Client: My target is shikimate kinase from Clostridium botulinum: MENIVLIGMPLSGKSTLGRELSKILKYDLIDTDTLIEEMEDKSIKEIFKIYGEDYFREKELKIINKLKKESNKVISTGGGLPIYNKNIYELKKIGFTVYLKVPLEELIKRMVKKEYDTRPLLKNNDTKFLEEMYKNRIEIYEKAHTIICNTNYKESLITIVRTYKKWKGI

The starting nanobody is: QLQLVESGGGLVQAGGSMRLSCAASGSIRYSDMGWHRQAPGKQRELVAAINLDKTSYDDSVKGRFTISRDNTKNTVYLQMNSLKVEDTAVYYCARADPVDLGYAYWGQGTQVTVSS

Folding the sequences together gives this model.
């Protein structure tokens, strides 16, 4: 199967890079969280509130099974998808799995900017939550086929395309 | 609708121990759960967190406090040992919203008072 799978923390730039990779490779883009929202006709936040986390993780498993049949796709995954249900191993069978690594300090800066744009002043407790999530998830994300430090958008894009072509044997 | 109810607080002498419980109205198996505390006049702070089998602690409580959970009872615990007067606070159980990158569902809190 000829797919690219993007994994990483929230705010790592998976959606942005996914869209550009899709254009360069002439692959269709699949965003797993967006697909779940479309299938359920509800936001992820609403799904968690109404149906709970077990339901959402079950939907993620169903998406994984659908993706096994896909080819020539860029797959942008929700941050939790690789973490639960041993999904990281299934993703690596589905396609070339790329961890978009962003240093924690940069993720915090991105979170502060997001909070300013959408909500009142940032609370310090939210940065501690992101720090703990990072610590808890990094070992799983590092099981990816390759790790790309996403601090320069254009360099990341060039590197991903180059490493994908090498992985395919082109 | 998730509800969180804390219990187990009260008065304890310095050096003593206490266990807090947080009963959830639904499954917490995949949840990021945390205990927070707020001392009078201070900001609420994360004390301990748990997701799956991973736990983490604020430096001020590391080695003294232990977070755990029982998924069959949908309950999170905070075992507090070697309590200090500085641990006096209202303790809150919280569950994260995985989309908003923070704790979104809160209990009403339970008071812990540590006397010298």
């Amino acid at each position: 199967m000829e797919n690219i799978v993007l994994i990483g923390m929230p705010l790592s730039g998976k959606s942005t890079l996914g869209r550009e990779l899709s254009k360069i490779l002439k692959y269709d883009l699949i965003d797993t969280d967006t697909l779940i929202e479309e299938m359920e006709d509800k936001s992820i936040k609403e799904i968690f509130k109404i149906y709970g986390e077990d339901y959402f993780r079950e939907k993620e498993l169903k998406i994984i099974n659908k993706l096994k049949k896909e080819s020539n796709k860029v797959i942008s995954t929700g941050g939790g998808l690789p973490i639960y249900n041993k999904n990281i191993y299934e993703l690596k069978k589905i396609g070339f799995t790329v961890y978009l690594k962003v240093p924690l300090e940069e993720l915090i800066k991105r979170m502060v900017k997001k909070e300013y744009d959408t909500r009142p002043l940032l609370k310090n407790n939210d940065t501690k939550f992101l720090e703990e999530m990072y610590k808890n998830r990094i070992e799983i994300y590092e099981k990816a086929h390759t790790i790309i430090c996403n601090t320069n958008y254009k360099e990341s894009l060039i590197t991903i395309v180059r490493t994908y072509k090498k992985w395919k044997g082109i | 609708q998730l509800q969180l109810v804390e219990s187990g607080g009260g008065l304890v002498q310095a050096g003593g121990s206490m266990r807090l419980s947080c009963a959830a109205s639904g499954s917490i198996r995949y949840s990021d759960m945390g205990w927070h505390r707020q001392a009078p006049g201070k900001q609420r702070e994360l004390v301990a967190a748990i997701n799956l089998d991973k736990t983490s602690y604020d430096d001020s409580v590391k080695g003294r406090f232990t977070i755990s959970r029982d998924n069959t009872k949908n309950t999170v615990y905070l075992q507090m040992n070697s309590l200090k007067v500085e641990d006096t606070a209202v303790y809150y159980c919280a569950r994260a919203d995985p989309v908003d990158l923070g704790y979104a569902y809160w209990g009403q809190g339970t008071q812990v008072t540590v006397s010298s």

How does it sit?

Consultant: All structures and outcomes here come from computational prediction rather than measurement. Numbering runs sequentially along each chain, without an antibody scheme.

In the binder's CDR1, Tyr30 lies against target Glu53, Asp54, Arg57 and Tyr84. In CDR2, Leu52 also meets Tyr84, and Lys54 pairs with target Glu139. In CDR3, Ala96 and Tyr103 rest on target Phe129, Asp100 pairs with target Lys45, and Leu101 nestles against target Pro10, Leu11 and Met133. Each mutant is compared with the template, meaning the best design so far.

Client: Does Arg29Ile improve binding, or is it a liability?

Consultant: It's a predicted liability. Arg29 in CDR1 only grazes target Asp54, and the mutant cannot be placed reliably. A positive charge near that acid may matter even without close contact.

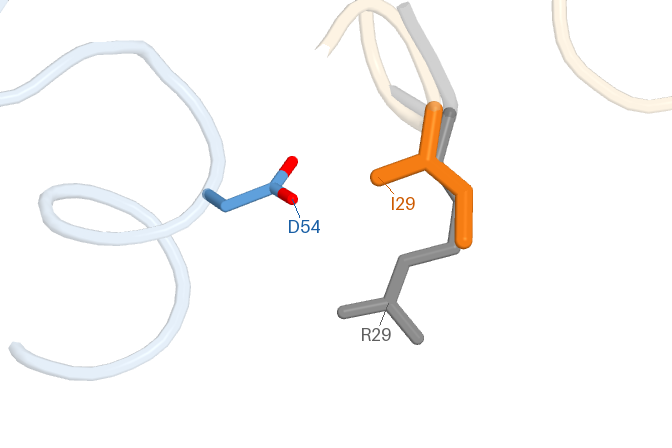
Arg29Ile, with the old side chain gray, the new one orange and target Asp54 blue. In every panel, a dashed line is a polar contact in that particular model; the discussion ignores those that don't recur across predictions.

Client: What happens to binding if we go with Ala96Phe?

Consultant: It's predicted to get weaker. The binder's alanine already touches target Phe129, so there may be no room for an added ring. The mutant has no dependable pose to confirm that.

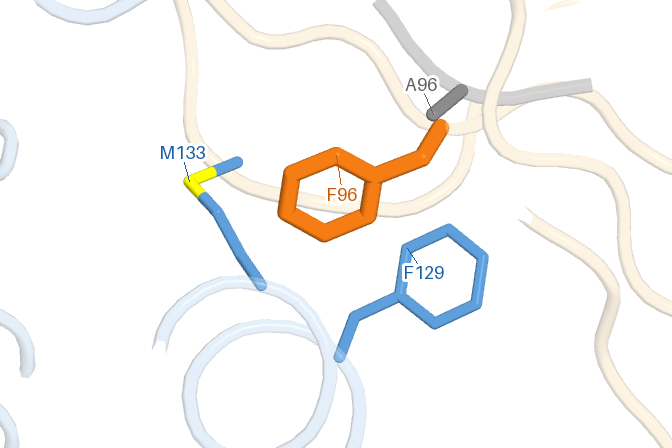
Ala96Phe beside target Phe129 and Met133.

Client: Is the Asp97Gly mutant an improvement over the template?

Consultant: No, it's a predicted step backward. Binder Asp97 hardly reaches target Lys45, and the mutant's placement is uncertain, so contacts explain little. Glycine might make CDR3 too flexible.

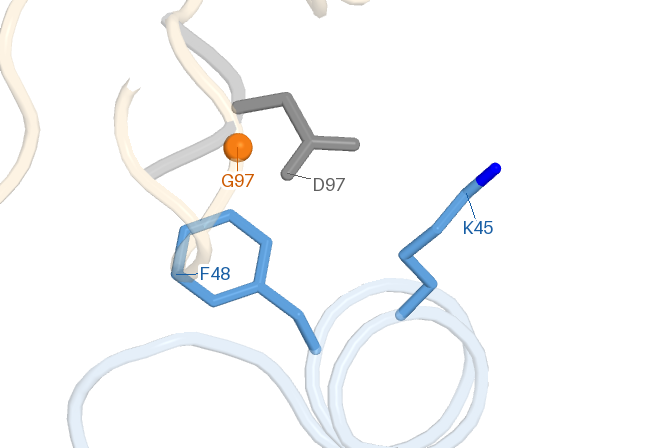
Asp97Gly with target Lys45 and Phe48.

Client: Is it correct to say that Asp32Tyr outperforms the template?

Consultant: Yes, it does in the prediction, and it becomes the template. Aspartate at this CDR1 position meets target Phe129, while tyrosine reaches Met133 too. An aromatic ring probably suits that hydrophobic patch better than a charge does.

Elsewhere, binder Asp100 gains a salt bridge to target Arg119, while binder Asn51, Val99 and Leu101 lose touch with target Tyr84, Ile44 and Leu11, respectively.

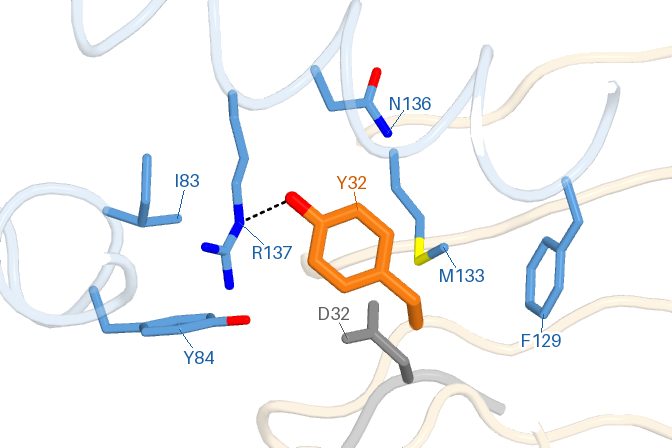
Asp32Tyr among target residues including Phe129, Met133 and Asn136.

Client: Does Arg95Tyr weaken the interaction?

Consultant: No, the modelled interaction is essentially unaffected, and the template keeps Arg95. This CDR3 arginine forms a salt bridge with target Glu53, whereas tyrosine merely brushes target Phe129. Other gains may compensate: binder Tyr32 hydrogen-bonds to the backbone of target Glu132, and binder Tyr103 meets target Pro120.

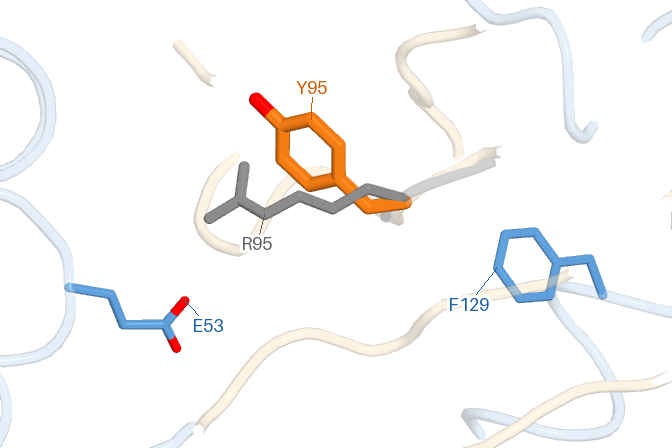
Arg95Tyr with target Glu53 and Phe129.

Client: Does Gly34Lys/Arg95Tyr improve binding, or is it a liability?

Consultant: It's predicted to be a severe liability. In the template, Gly34 of CDR1 skims target Phe129 and binder Arg95 pairs with target Glu53; the mutant has no trustworthy pose. Since Arg95Tyr alone is neutral, suspicion falls on the lysine, whose length and charge may not fit there.

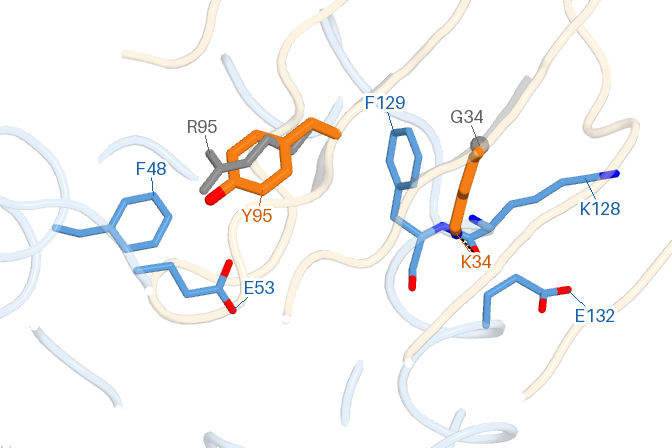
Gly34Lys/Arg95Tyr with target residues including Glu53, Lys128 and Phe129.

Client: What happens if we go with Gly34Lys/Leu101Asn?

Consultant: Predicted binding gets much weaker. Lysine again replaces the glycine near target Phe129, and a polar amide replaces the leucine lying on target Pro10 and Met133. Either could hurt, but the pose is unresolved and neither swap appears alone.

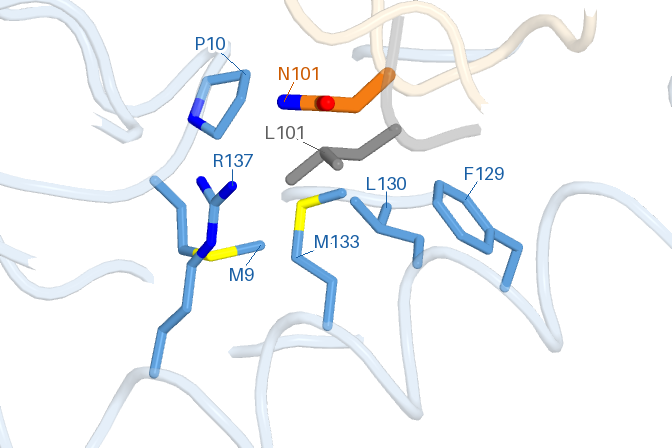
The Leu101Asn swap with target residues including Pro10, Phe129 and Met133.

Client: Is Ser56Arg an improvement over the template?

Consultant: Yes, a predicted improvement, and it carries forward. Ser56 in CDR2 touches and hydrogen-bonds to target Glu132, while arginine makes only glancing contact with target Glu132 and Lys135. Binder Arg29 also loses a salt bridge it has to target Asp54 in the outgoing template. These contacts don't explain the gain.

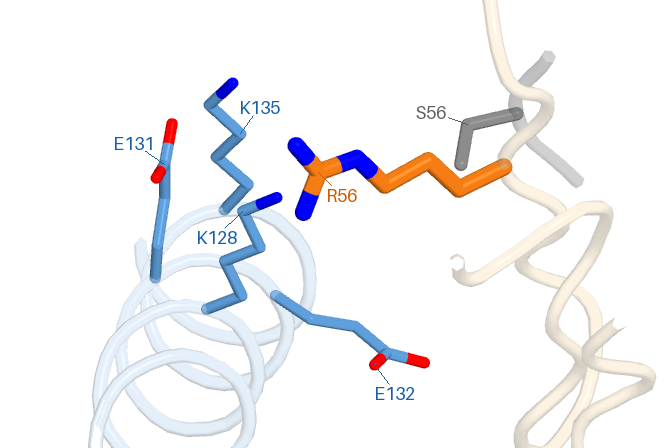
Ser56Arg near target Lys128, Glu131, Glu132 and Lys135.

Client: Is it correct to say that Tyr30Phe outperforms the template?

Consultant: No, predicted performance is on par, so Tyr30 stays. Phenylalanine keeps the packing against target Glu53, Asp54, Arg57 and Tyr84, plus the backbone hydrogen bond with Tyr84. The hydrogen bond to target Asn85 goes, while binder Arg29 regains its bridge to Asp54. The hydroxyl looks dispensable.

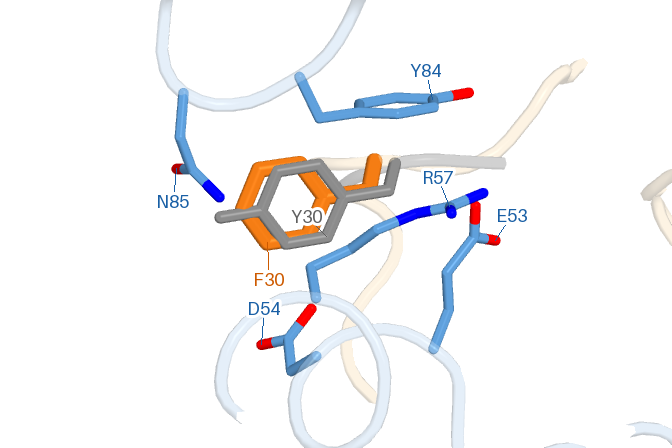
Tyr30Phe with target Glu53, Asp54, Arg57, Tyr84 and Asn85.

Client: Does Leu101Pro weaken the interaction?

Consultant: Yes, it sharply weakens the modelled interaction. Leucine spans target Pro10 and Met133, but proline retains only Met133. Binder Tyr103 loses its packing on target Phe129 and its hydrogen bond to Glu132, and binder Tyr30 loses its bond to target Asn85.

New contacts, such as binder Tyr32 against target Asn136, apparently can't compensate. Proline may both shorten the reach and distort CDR3.

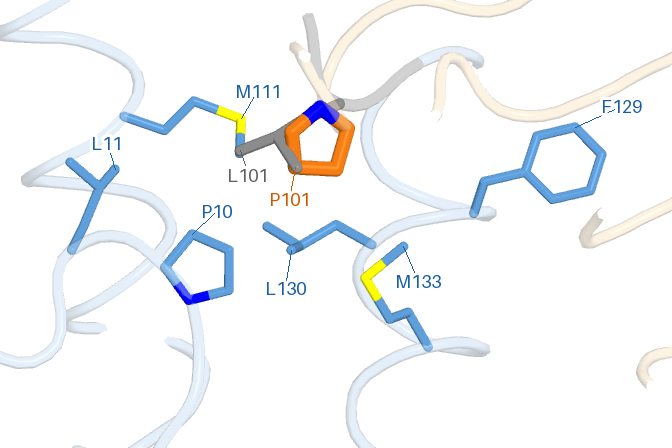
Leu101Pro with target residues including Pro10, Phe129 and Met133.

Client: Does Tyr30Pro help binding, or is it a liability?

Consultant: It's a major liability in the prediction. The ring that lies across target Glu53, Asp54, Arg57 and Tyr84 is gone, and no reliable pose emerges. Since phenylalanine is tolerated, the ring probably matters, though proline could also bend CDR1 out of shape.

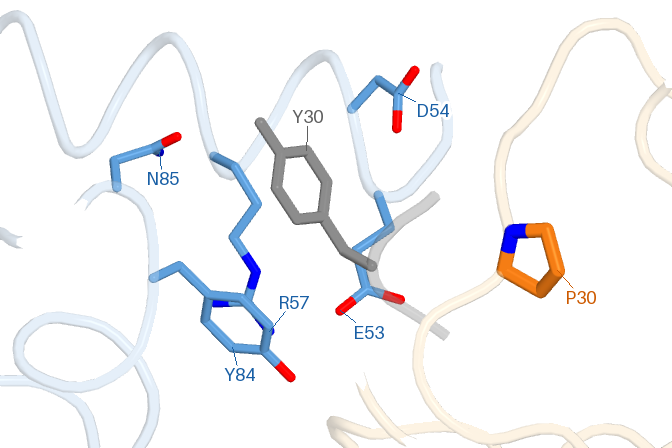
Tyr30Pro laid onto the earlier design's pose, with target Glu53, Asp54, Arg57, Tyr84 and Asn85.

Client: What happens to binding with Tyr32Asp?

Consultant: It's expected to get far weaker. The template's tyrosine covers target Phe129, Glu132 and Met133, and restoring aspartate leaves the binder's position in doubt. That supports the idea that this largely hydrophobic patch, with an acid alongside, prefers a ring to a negative charge.

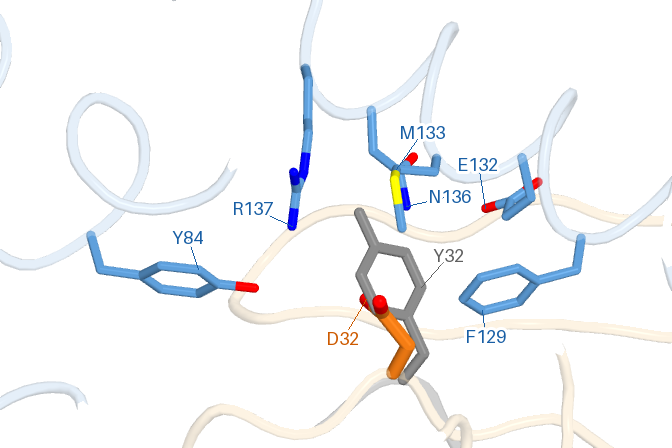
Tyr32Asp among target residues including Phe129, Glu132 and Met133.

Client: Is Leu101Val an improvement over the template?

Consultant: No, it's computed to be a step backward. Valine keeps target Pro10 but trades Met133 for Met111, and binder Tyr103 loses its hydrogen bond to target Glu132. Binder Leu46 and Arg56 gain packing on target Lys128 and Glu132, respectively. Hydrophobicity alone seems insufficient here; leucine's length and shape probably count.

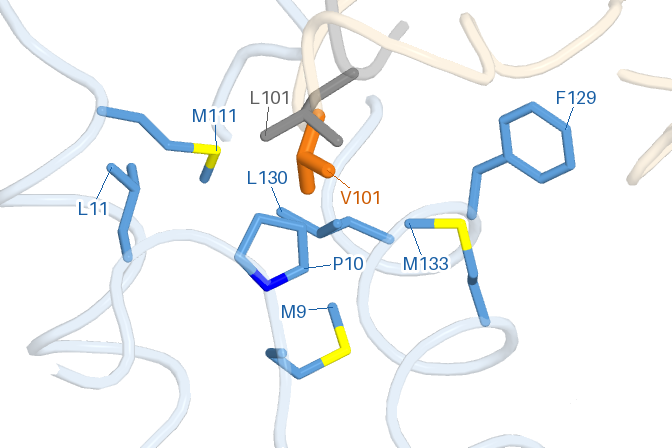
Leu101Val with target residues including Pro10, Met111 and Met133.

Client: Is it correct to say that Asp100Glu/Gly102Arg outperforms the template?

Consultant: Yes, by a wide predicted margin, and both CDR3 swaps are kept. At this stage binder Asp100 bridges only to target Lys45, whereas the longer glutamate reaches Arg119 as well. Binder Gly102 scarcely meets target Asp126 and Phe129, while arginine lies against Asp126, although it brings a like charge near Arg119. Binder Tyr32 also gains contact with target Asn136.

Better charge pairing and added packing could both contribute, but neither swap can be credited separately.

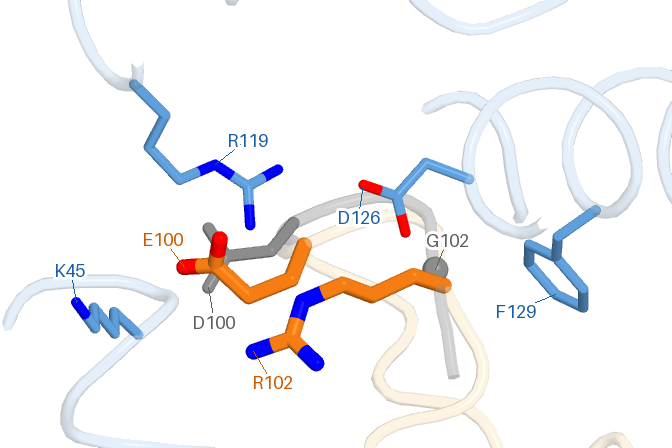
Asp100Glu/Gly102Arg with target Lys45, Arg119, Asp126 and Phe129.

Client: Does Ala96Val weaken the interaction?

Consultant: Yes, it weakens the predicted interaction, so alanine stays. Valine still rests on target Phe129, and binder Leu101 joins it there. However, binder Glu100 loses its bridge to target Lys45, and binder Tyr32 and Arg102 lose their packing on target Glu132 and Asp126, respectively. As with phenylalanine, extra bulk may displace the loop.

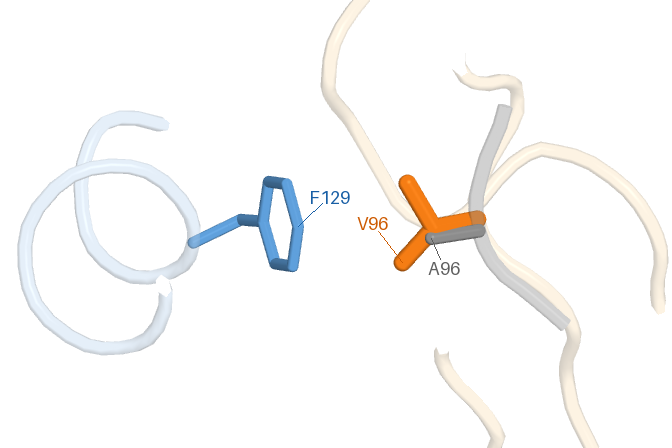
Ala96Val against target Phe129.

Client: Which design comes out best overall?

Consultant: Asp32Tyr/Ser56Arg/Asp100Glu/Gly102Arg has a confidently modelled interface and is predicted to bind far better than the start. Its sequence is: QLQLVESGGGLVQAGGSMRLSCAASGSIRYSYMGWHRQAPGKQRELVAAINLDKTRYDDSVKGRFTISRDNTKNTVYLQMNSLKVEDTAVYYCARADPVELRYAYWGQGTQVTVSS

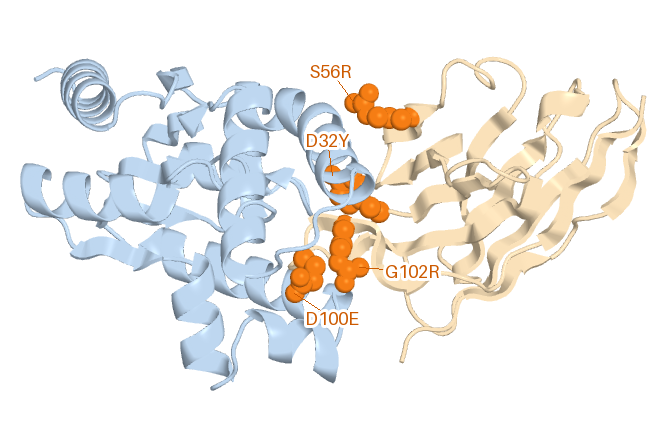
The whole final complex, with the target pale blue, the binder pale orange and the side chains that differ from the start as orange spheres.

Client: So what does this target want from a binder?

Consultant: The predictions favor aromatic rings in CDR1: tyrosine at 32 against target Phe129 and Met133, and tyrosine or phenylalanine at 30 against target Arg57 and Tyr84. In CDR3, they favor a small alanine at 96, which shares target Phe129 with binder Tyr103, and leucine at 101 spanning target Pro10 and Met133.

Around that core they favor complementary charges: binder Arg29 by target Asp54, and binder Glu100 and Arg102 together, facing target Lys45, Arg119 and Asp126. Binder Arg56 is also preferred, and in the final complex it hydrogen-bonds to target Asn136 and the backbone of Lys135.

They argue against proline at binder positions 30 or 101, valine at 101, aspartate at 32, more bulk at 96, isoleucine at 29, glycine at 97 and, probably, lysine at 34.